Stepwise replacements in an antibody Fv modelled against an AraC-type domain

The starting design was an antibody Fv set against an AraC-type arabinose-binding/dimerisation domain-containing protein from an Alphaproteobacteria bacterium. All structures and binding effects described here came from prediction rather than measurement.

Target sequence: MERAAFEARVREQGFDEIVERAMPANEVNAMHAHDFDAQILIVAGQMTMRREFGEHVFHTGEICEITAGTLHEERAGPLGATYVAGRRRRIMAAQ

Starting design: VH: EVKLLESGGGLVKPGGSLKLSCTASGISISGVRMSWVRQIPEKRLEWVASISDLGDTDYPDSVAGRFTISRDNVRNILYLQMSSLRSEDTALYYCARDIHLLYWGQGTLVTVSS VL: DIVMTQAAFSNPVTLGTSASISCRSTKSVVDSNGVTHLYWYLQKPGQSPQLLIYQLSKLLSGVPNRFSSSGSGTDFTLRISRVEAEDVGVYYCAQLFELPYTFGGGTKLEIK

Predicted complex (target, then binder):
Amino acid sequence: MERAAFEARVREQGFDEIVERAMPANEVNAMHAHDFDAQILIVAGQMTMRREFGEHVFHTGEICEITAGTLHEERAGPLGATYVAGRRRRIMAAQ
Amino acid sequence: EVKLLESGGGLVKPGGSLKLSCTASGISISGVRMSWVRQIPEKRLEWVASISDLGDTDYPDSVAGRFTISRDNVRNILYLQMSSLRSEDTALYYCARDIHLLYWGQGTLVTVSS
Amino acid sequence: DIVMTQAAFSNPVTLGTSASISCRSTKSVVDSNGVTHLYWYLQKPGQSPQLLIYQLSKLLSGVPNRFSSSGSGTDFTLRISRVEAEDVGVYYCAQLFELPYTFGGGTKLEIK
Repeated sequence: MERAAFEARVREQGFDEIVERAMPANEVNAMHAHDFDAQILIVAGQMTMRREFGEHVFHTGEICEITAGTLHEERAGPLGATYVAGRRRRIMAAQ
Repeated sequence: EVKLLESGGGLVKPGGSLKLSCTASGISISGVRMSWVRQIPEKRLEWVASISDLGDTDYPDSVAGRFTISRDNVRNILYLQMSSLRSEDTALYYCARDIHLLYWGQGTLVTVSS
Repeated sequence: DIVMTQAAFSNPVTLGTSASISCRSTKSVVDSNGVTHLYWYLQKPGQSPQLLIYQLSKLLSGVPNRFSSSGSGTDFTLRISRVEAEDVGVYYCAQLFELPYTFGGGTKLEIK
């Protein structure tokens, strides 16, 4: 999917925060979770996403979805990974 | 291997200041929410600061206005600047990684005493 | 602030028997999607806290399945079947639902 089409789509779905990140070759972002839902388009390289029940390799043009609170690990491929993430934060009650 | 290593603790007088560091190794802190949690020795745990991957900060009322959390994603270091320290701030200070507080460091001891 | 309450001590247990640790919150910690933001941490003697269970009942990878957690929106129980010597320590519940995040006072598990 092209980046512009992806960004338009995820904004329409309420993913208003757009973030771009680049991971160097073979970088590992160890197991973690976020407080937001994310849709992630791989724009260069590849990224392996590992979750509780297995792992999946996402290549350029592919989209990965992660829900808030889901533990995952990201590993960039041998040429690195660049991605664009649309994020949707969950609204928490005021104190 | 993921390690979080806190440093910068020590003895300080009431009203003083101290800056804590947490150096992460084996992982990047970039893209991940980071927190400071303190523990009165072998007693209560208390959350004291969080910073999002984009730099948004949160604090409880007990430290708001006195503590400032910050991050240097290039050097892979989380900081806690503490000022106007009080005796009740005496604790072992841990840094912790992600929204579930999945990884914890070993802690650095801050003692506020006259 | 949501207050998390635990008894300071469990009854001492014999190795190989079951233990239960209670936790109560002053307010529901269930979000609008039905996720319960209740956490259990273990602090073994001389160590940092370690996460055992997240979001009420989800067991962290590597934690033995003899640990389990259940509860309502305000009353929670950590259960340990077949207690082992390495389970000794202080068990903290926590709510990570609303700011400020808060911890229970901890419950010390002792072996007879």

Numbering is sequential along each chain. Binder residues carry HC (heavy chain) or LC (light chain); unprefixed residues are the target's.

Initially, CDR-H3 lay along the target loop from Ala30 to Asp35 and reached Gly69 and Leu71. CDR-H1 touched the same loop, while CDR-H2 met the strand residues Glu17, Val19, Arg21 and Arg87. The light chain contributed a framework contact with Leu71.

The first step, HC L54F, replaced a CDR-H2 leucine that packed against Glu17 and Val19. Afterwards, the binder was predicted to hold the target more loosely than the starting design did. No reliable pose emerged; the rigid ring may have fitted this strand surface poorly.

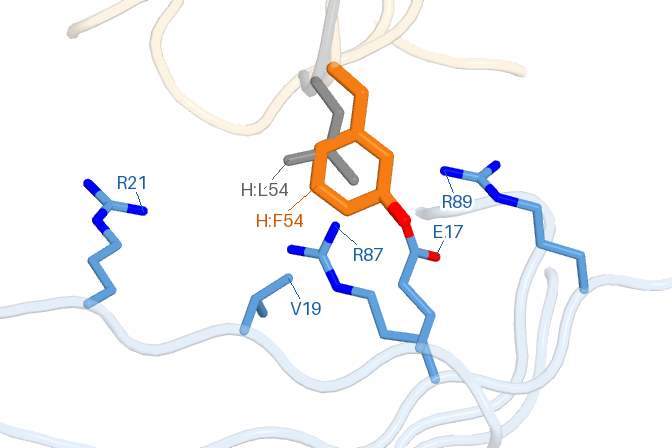
HC L54F near Glu17 and Val19, with the old side chain gray, the new one orange and target residues blue. Here and below, any dashes link polar atoms that lie close in one sampled model; the text counts only contacts that most of the models share.

Step 2 combined HC V32W and HC R97K. The valine had rested against His32, and the arginine had hydrogen-bonded to Asn29 and the backbone of Ala30 and Met31. The variant ranked far lower for predicted binding and could not be placed confidently. Tryptophan may have crowded the loop, or lysine may have lacked arginine's spread of hydrogen-bond donors.

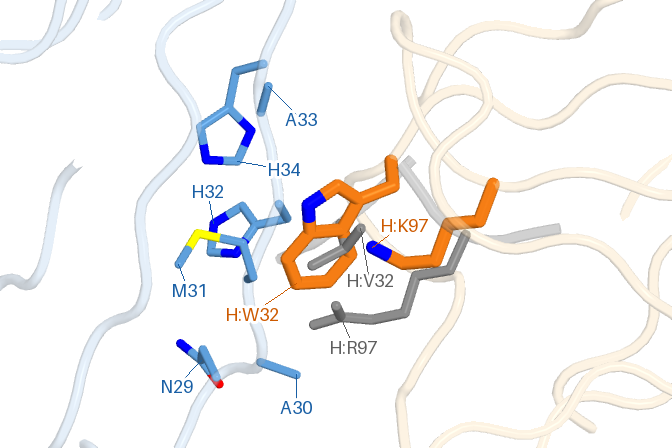
HC V32W and HC R97K beside the target stretch from Asn29 to His34.

Step 3 paired HC Y103S with LC Y54K, replacing tyrosines that respectively grazed Ala30 and Met31 and packed against Leu71. The prediction was a large regression. The pose was uncertain, but losing either ring could have removed hydrophobic cover or support for CDR-H3.

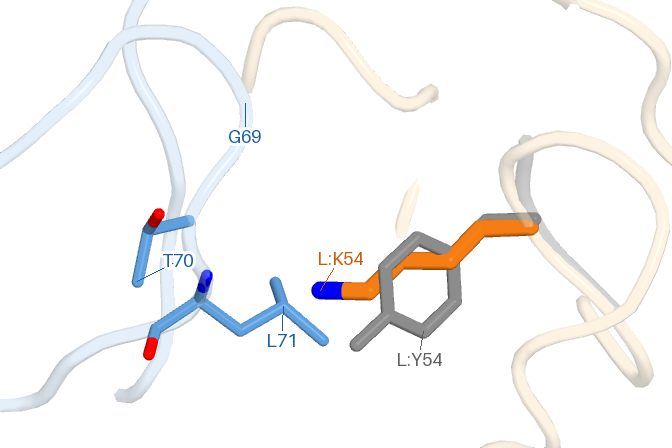
LC Y54K near Gly69 and Leu71, overlaid on the earlier pose.

Step 4, LC H37W, changed a CDR-L1 histidine with no persistent target contact. Predicted binding improved, and the variant became the running best. The tryptophan packed against Ala68, Gly69 and Arg90, its larger ring apparently spanning a gap that histidine had left open.

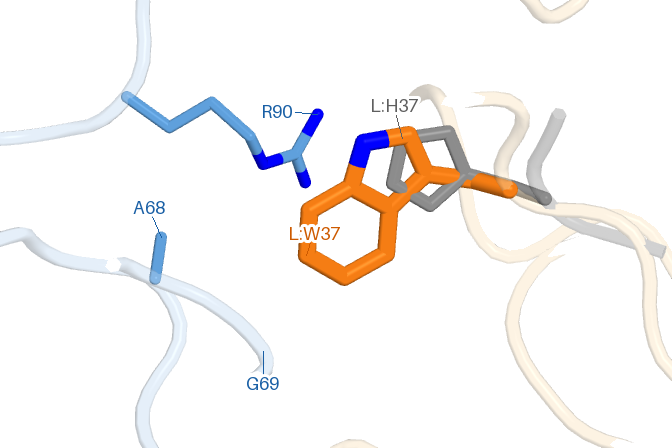
LC H37W beside Ala68, Gly69 and Arg90.

Step 5 combined HC D98N and LC F97E. The aspartate had packed against His32 and hydrogen-bonded to the Ala33 backbone; the phenylalanine had touched Ala93 and bonded through its backbone to Arg90. Computed affinity decreased sharply. The glutamate added a salt bridge to Arg90 but lost Ala93, and the asparagine lost the Ala33 bond. HC Leu54 also left Val19, and HC Arg97 left Asn29. The new charge pair apparently could not offset these losses.

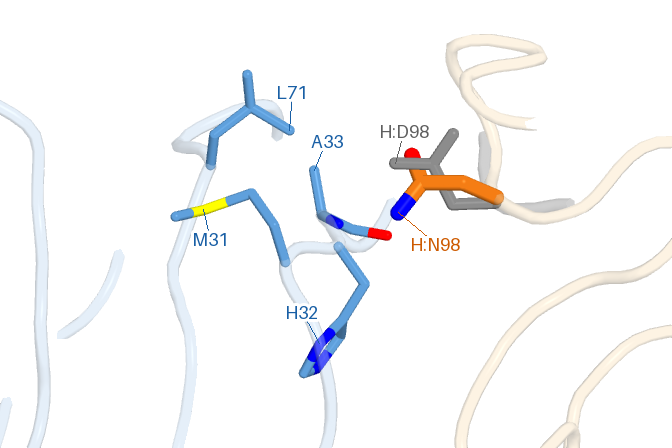
HC D98N beside His32 and Ala33.

Step 6 introduced HC R33K and HC I99H. The arginine had only brushed Asp35, while the isoleucine had packed along Ala33, His34 and Asp35. The variant was predicted to be the stronger binder and became the running best. The lysine formed a salt bridge with Asp35, and the histidine made a backbone-to-backbone bond with Ala33 while still touching His34 and Asp35. LC Trp37 left Arg90, which now paired with LC Asp31 and packed against LC Asn33, and LC Gln55 bonded to the Ala68 backbone. Either replacement could have improved the polar match around Asp35.

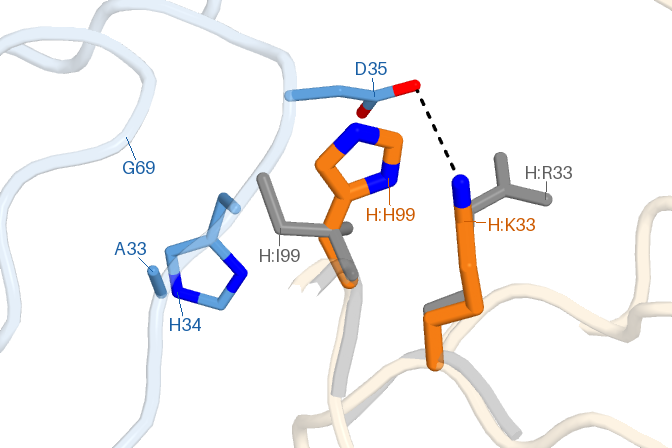
HC R33K and HC I99H near Ala33, His34 and Asp35.

Step 7 made LC V35I and LC W37N, where the valine had skimmed Arg90 and the tryptophan had covered Ala68 and Gly69. The modelled binder held on far more loosely than the running best. The isoleucine found no stable contact, the asparagine only grazed Arg90, and the contacts of LC Asn33 and LC Gln55 disappeared. Removing the large ring plausibly reopened the gap, although the isoleucine may have contributed.

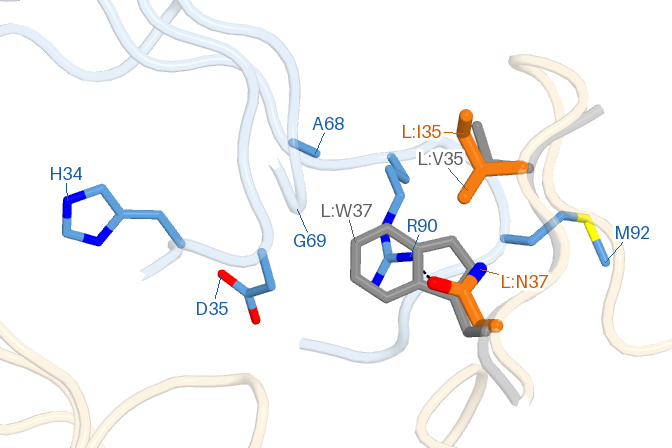
LC V35I and LC W37N near Ala68, Gly69 and Arg90.

Step 8 joined HC G31T with LC N33Q. The glycine had lightly touched Arg21, Asn29 and His34, and the asparagine had packed against Arg90. The pair ranked higher for predicted binding and was carried forward. The threonine packed against Arg21 and hydrogen-bonded to Asn29, while the glutamine stayed on Arg90. LC Asp31 gained packing against Arg90, and LC Trp37 against Asp35. Threonine's methyl and hydroxyl seemed suited to the site, though its effect was not isolated.

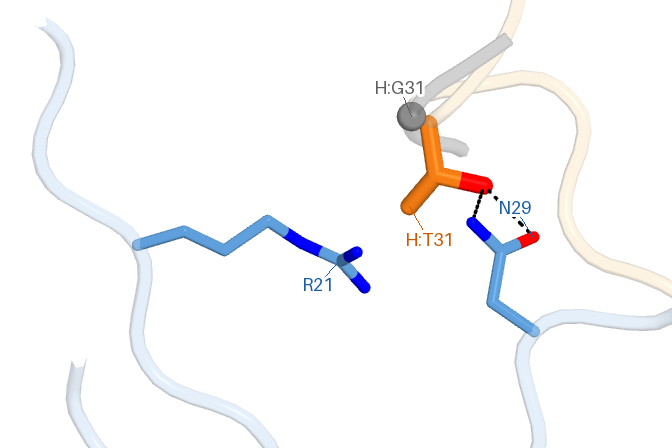
HC G31T beside Arg21 and Asn29.

Step 9 tested HC D98V with LC F97H. The aspartate had engaged His32 and the Ala33 backbone, and the phenylalanine by then lay against Arg90, Ile91 and Met92. The computed result was a marked regression, without a dependable pose. Valine's side chain cannot accept a hydrogen bond, and histidine is more polar than phenylalanine; either might have mattered.

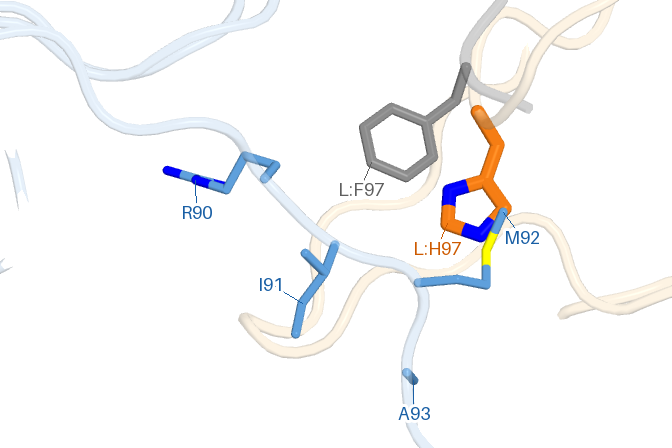
LC F97H near Arg90, Ile91 and Met92, overlaid on the earlier pose.

Step 10, LC S32M, replaced a serine that touched Ile91 and bonded to it backbone to backbone. Predicted binding deteriorated greatly. The methionine made no lasting contact, LC Val30 lost its backbone bond to Ala93, and packing of LC Asp31 on Arg90 and HC Ile27 on Ala30 vanished. The long side chain probably disrupted the close backbone pairing.

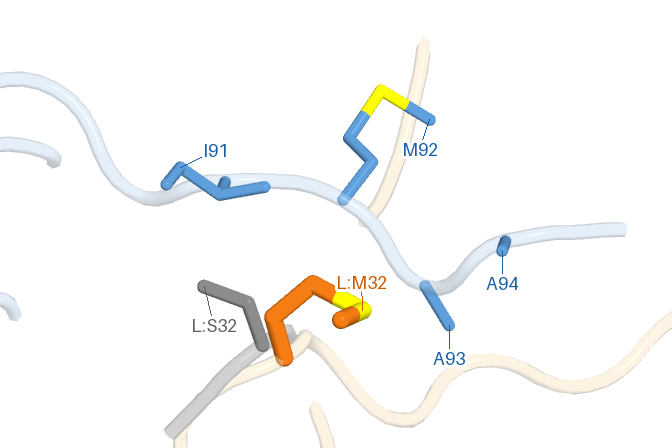
LC S32M beside Ile91, Met92 and Ala93.

Step 11 combined LC D31E and LC E98Y. The aspartate had packed and formed a salt bridge with Arg90, and the glutamate had rested on Met92. Expected affinity decreased. LC Glu31 kept the salt bridge without the packing, LC Tyr98 scarcely reached Met92, and the bond from LC Val30 to Ala93 was lost. Preserving the charge pair was seemingly not enough without the close fit.

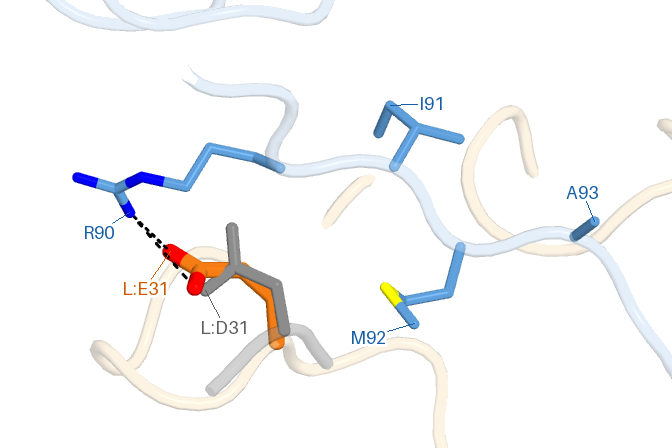
LC D31E near Arg90 and Ala93.

Step 12, HC D53Y, replaced the salt-bridge partner of Arg87. Versus the running best, the variant was predicted to be a much weaker binder. Its pose was unresolved, but a bulky neutral ring would likely have left Arg87 without a countercharge.

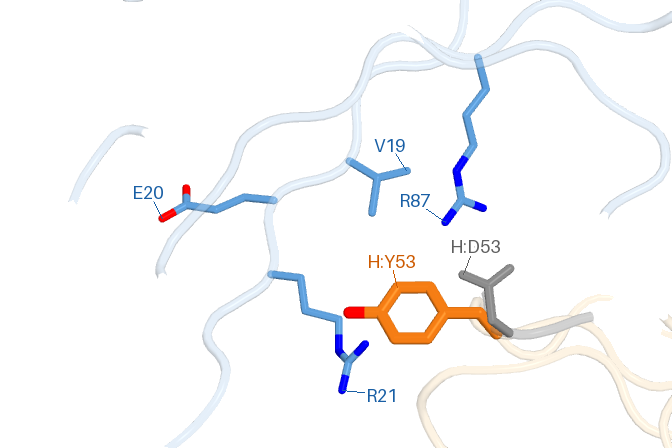
HC D53Y near Arg21 and Arg87, overlaid on the earlier pose.

Step 13 paired LC S32A with LC W37T. The serine had adjoined Ile91, and the tryptophan had covered Asp35, Ala68 and Gly69. The binder was predicted to hold on far more loosely, and no trustworthy pose was found. Threonine was probably too small to stand in for the ring, though the lost serine hydroxyl may also have counted.

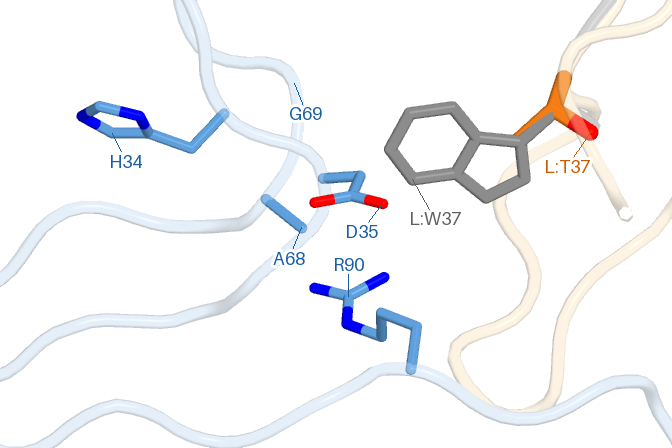
LC W37T near Asp35, Ala68 and Gly69, overlaid on the earlier pose.

Step 14, HC H99I, restored the original residue in place of the histidine that bonded to Ala33 and touched His34 and Asp35. It ranked far below the running best for predicted binding. Isoleucine packed against the same residues but lacked the backbone bond, while LC Val30 lost its Ala93 bond and LC Asp31 its packing on Arg90. Histidine thus mattered in this background, perhaps by seating the loop.

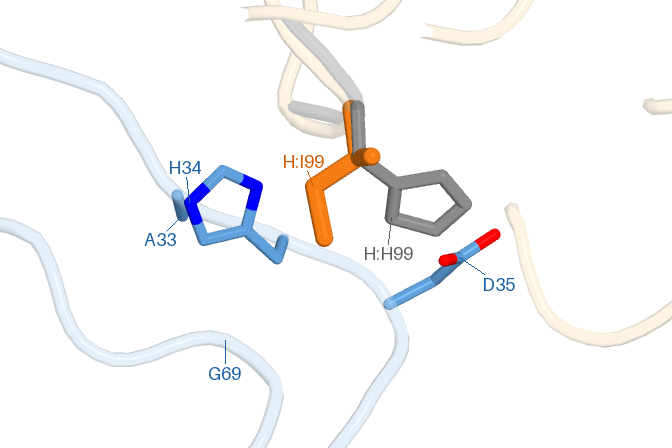
HC H99I beside Ala33, His34 and Asp35.

Step 15, HC H99R, replaced the same histidine on Ala33, His34 and Asp35. The prediction was a steep regression. Arginine packed there without the backbone bond or a salt bridge to Asp35, and the contacts of HC Leu54 with Val19 and LC Val30 with Ala93 were lost. The site seemed to prefer a compact polar ring to either a branched hydrocarbon or a long cation.

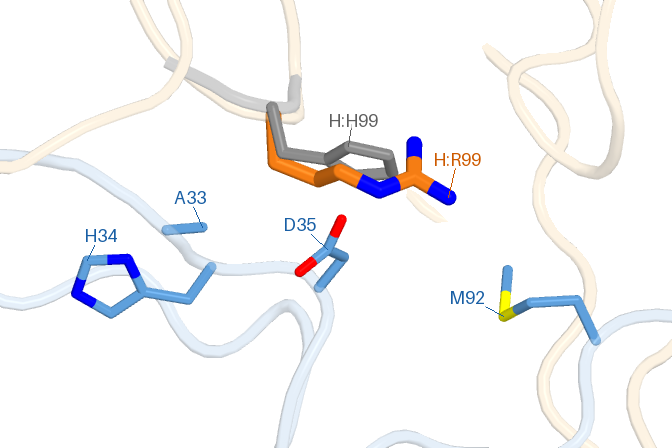
HC H99R beside Ala33, His34 and Asp35.

Step 16 combined HC D98G and LC D31L, replacing aspartates that had engaged His32 and Ala33, and Arg90, respectively. Modelled binding deteriorated severely. The glycine hardly touched the loop, and the leucine packed against Arg90 and Met92 without a salt bridge. HC Lys33 lost its pairing with Asp35, and LC Ser32 and LC Gln33 lost their packing. Hydrophobic contact apparently did not compensate for the missing polar bonds.

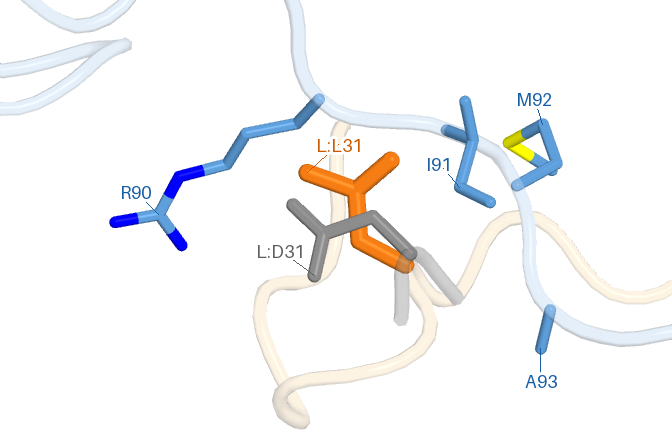
LC D31L beside Arg90 and Met92.

Step 17 made HC D98L and LC F97N, replacing the aspartate on His32 and Ala33 and the phenylalanine on Arg90, Ile91 and Met92. Computed affinity fell heavily, and the pose was undetermined. Losing either the carboxylate or the aromatic surface could explain this; the two positions were never varied singly.

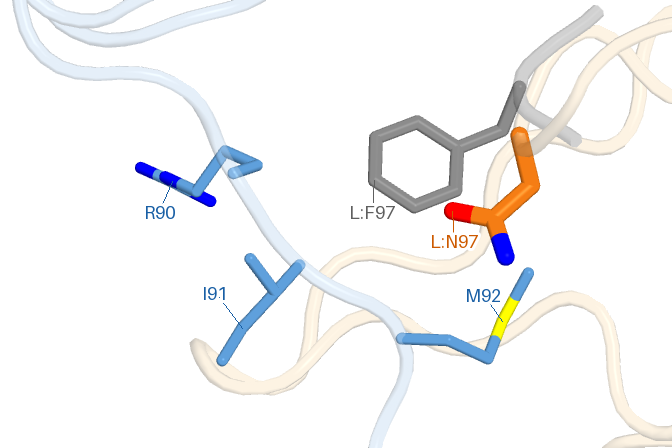
LC F97N near Arg90, Ile91 and Met92, overlaid on the earlier pose.

The best design overall came from step 8 and carried HC G31T, HC R33K, HC I99H, LC N33Q and LC H37W. It ranked far above the start for predicted binding, with a confidently modelled interface.

Final design: VH: EVKLLESGGGLVKPGGSLKLSCTASGISISTVKMSWVRQIPEKRLEWVASISDLGDTDYPDSVAGRFTISRDNVRNILYLQMSSLRSEDTALYYCARDHHLLYWGQGTLVTVSS VL: DIVMTQAAFSNPVTLGTSASISCRSTKSVVDSQGVTWLYWYLQKPGQSPQLLIYQLSKLLSGVPNRFSSSGSGTDFTLRISRVEAEDVGVYYCAQLFELPYTFGGGTKLEIK

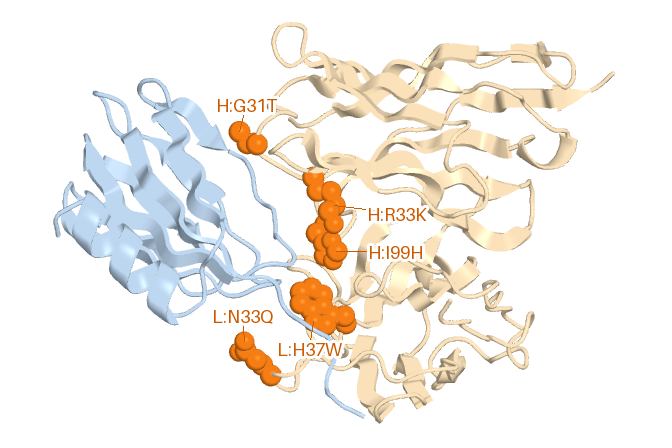
The final complex, with the target pale blue, the binder pale orange and side chains differing from the start as orange spheres.

The predictions favored polar partners along the target from Asn29 to Asp35: HC Thr31 and HC Arg97 as hydrogen-bonders, HC Asp98 at the Ala33 backbone, HC His99 as a compact ring, and HC Lys33 opposite Asp35. They favored aspartates at HC 53 and LC 31 facing Arg87 and Arg90, and a leucine at HC 54 over Val19. Aromatic side chains suited LC 37 over Ala68 and Gly69, LC 54 on Leu71, and LC 97 along Arg90 to Met92, while a small serine at LC 32 allowed backbone pairing with Ile91.

The clearest things to avoid were extra bulk at HC 54 or LC 32, tyrosine in place of HC Asp53, and isoleucine or arginine at HC 99. Paired replacements also argued, less directly, against shrinking LC Trp37 or giving up HC Asp98 and LC Phe97.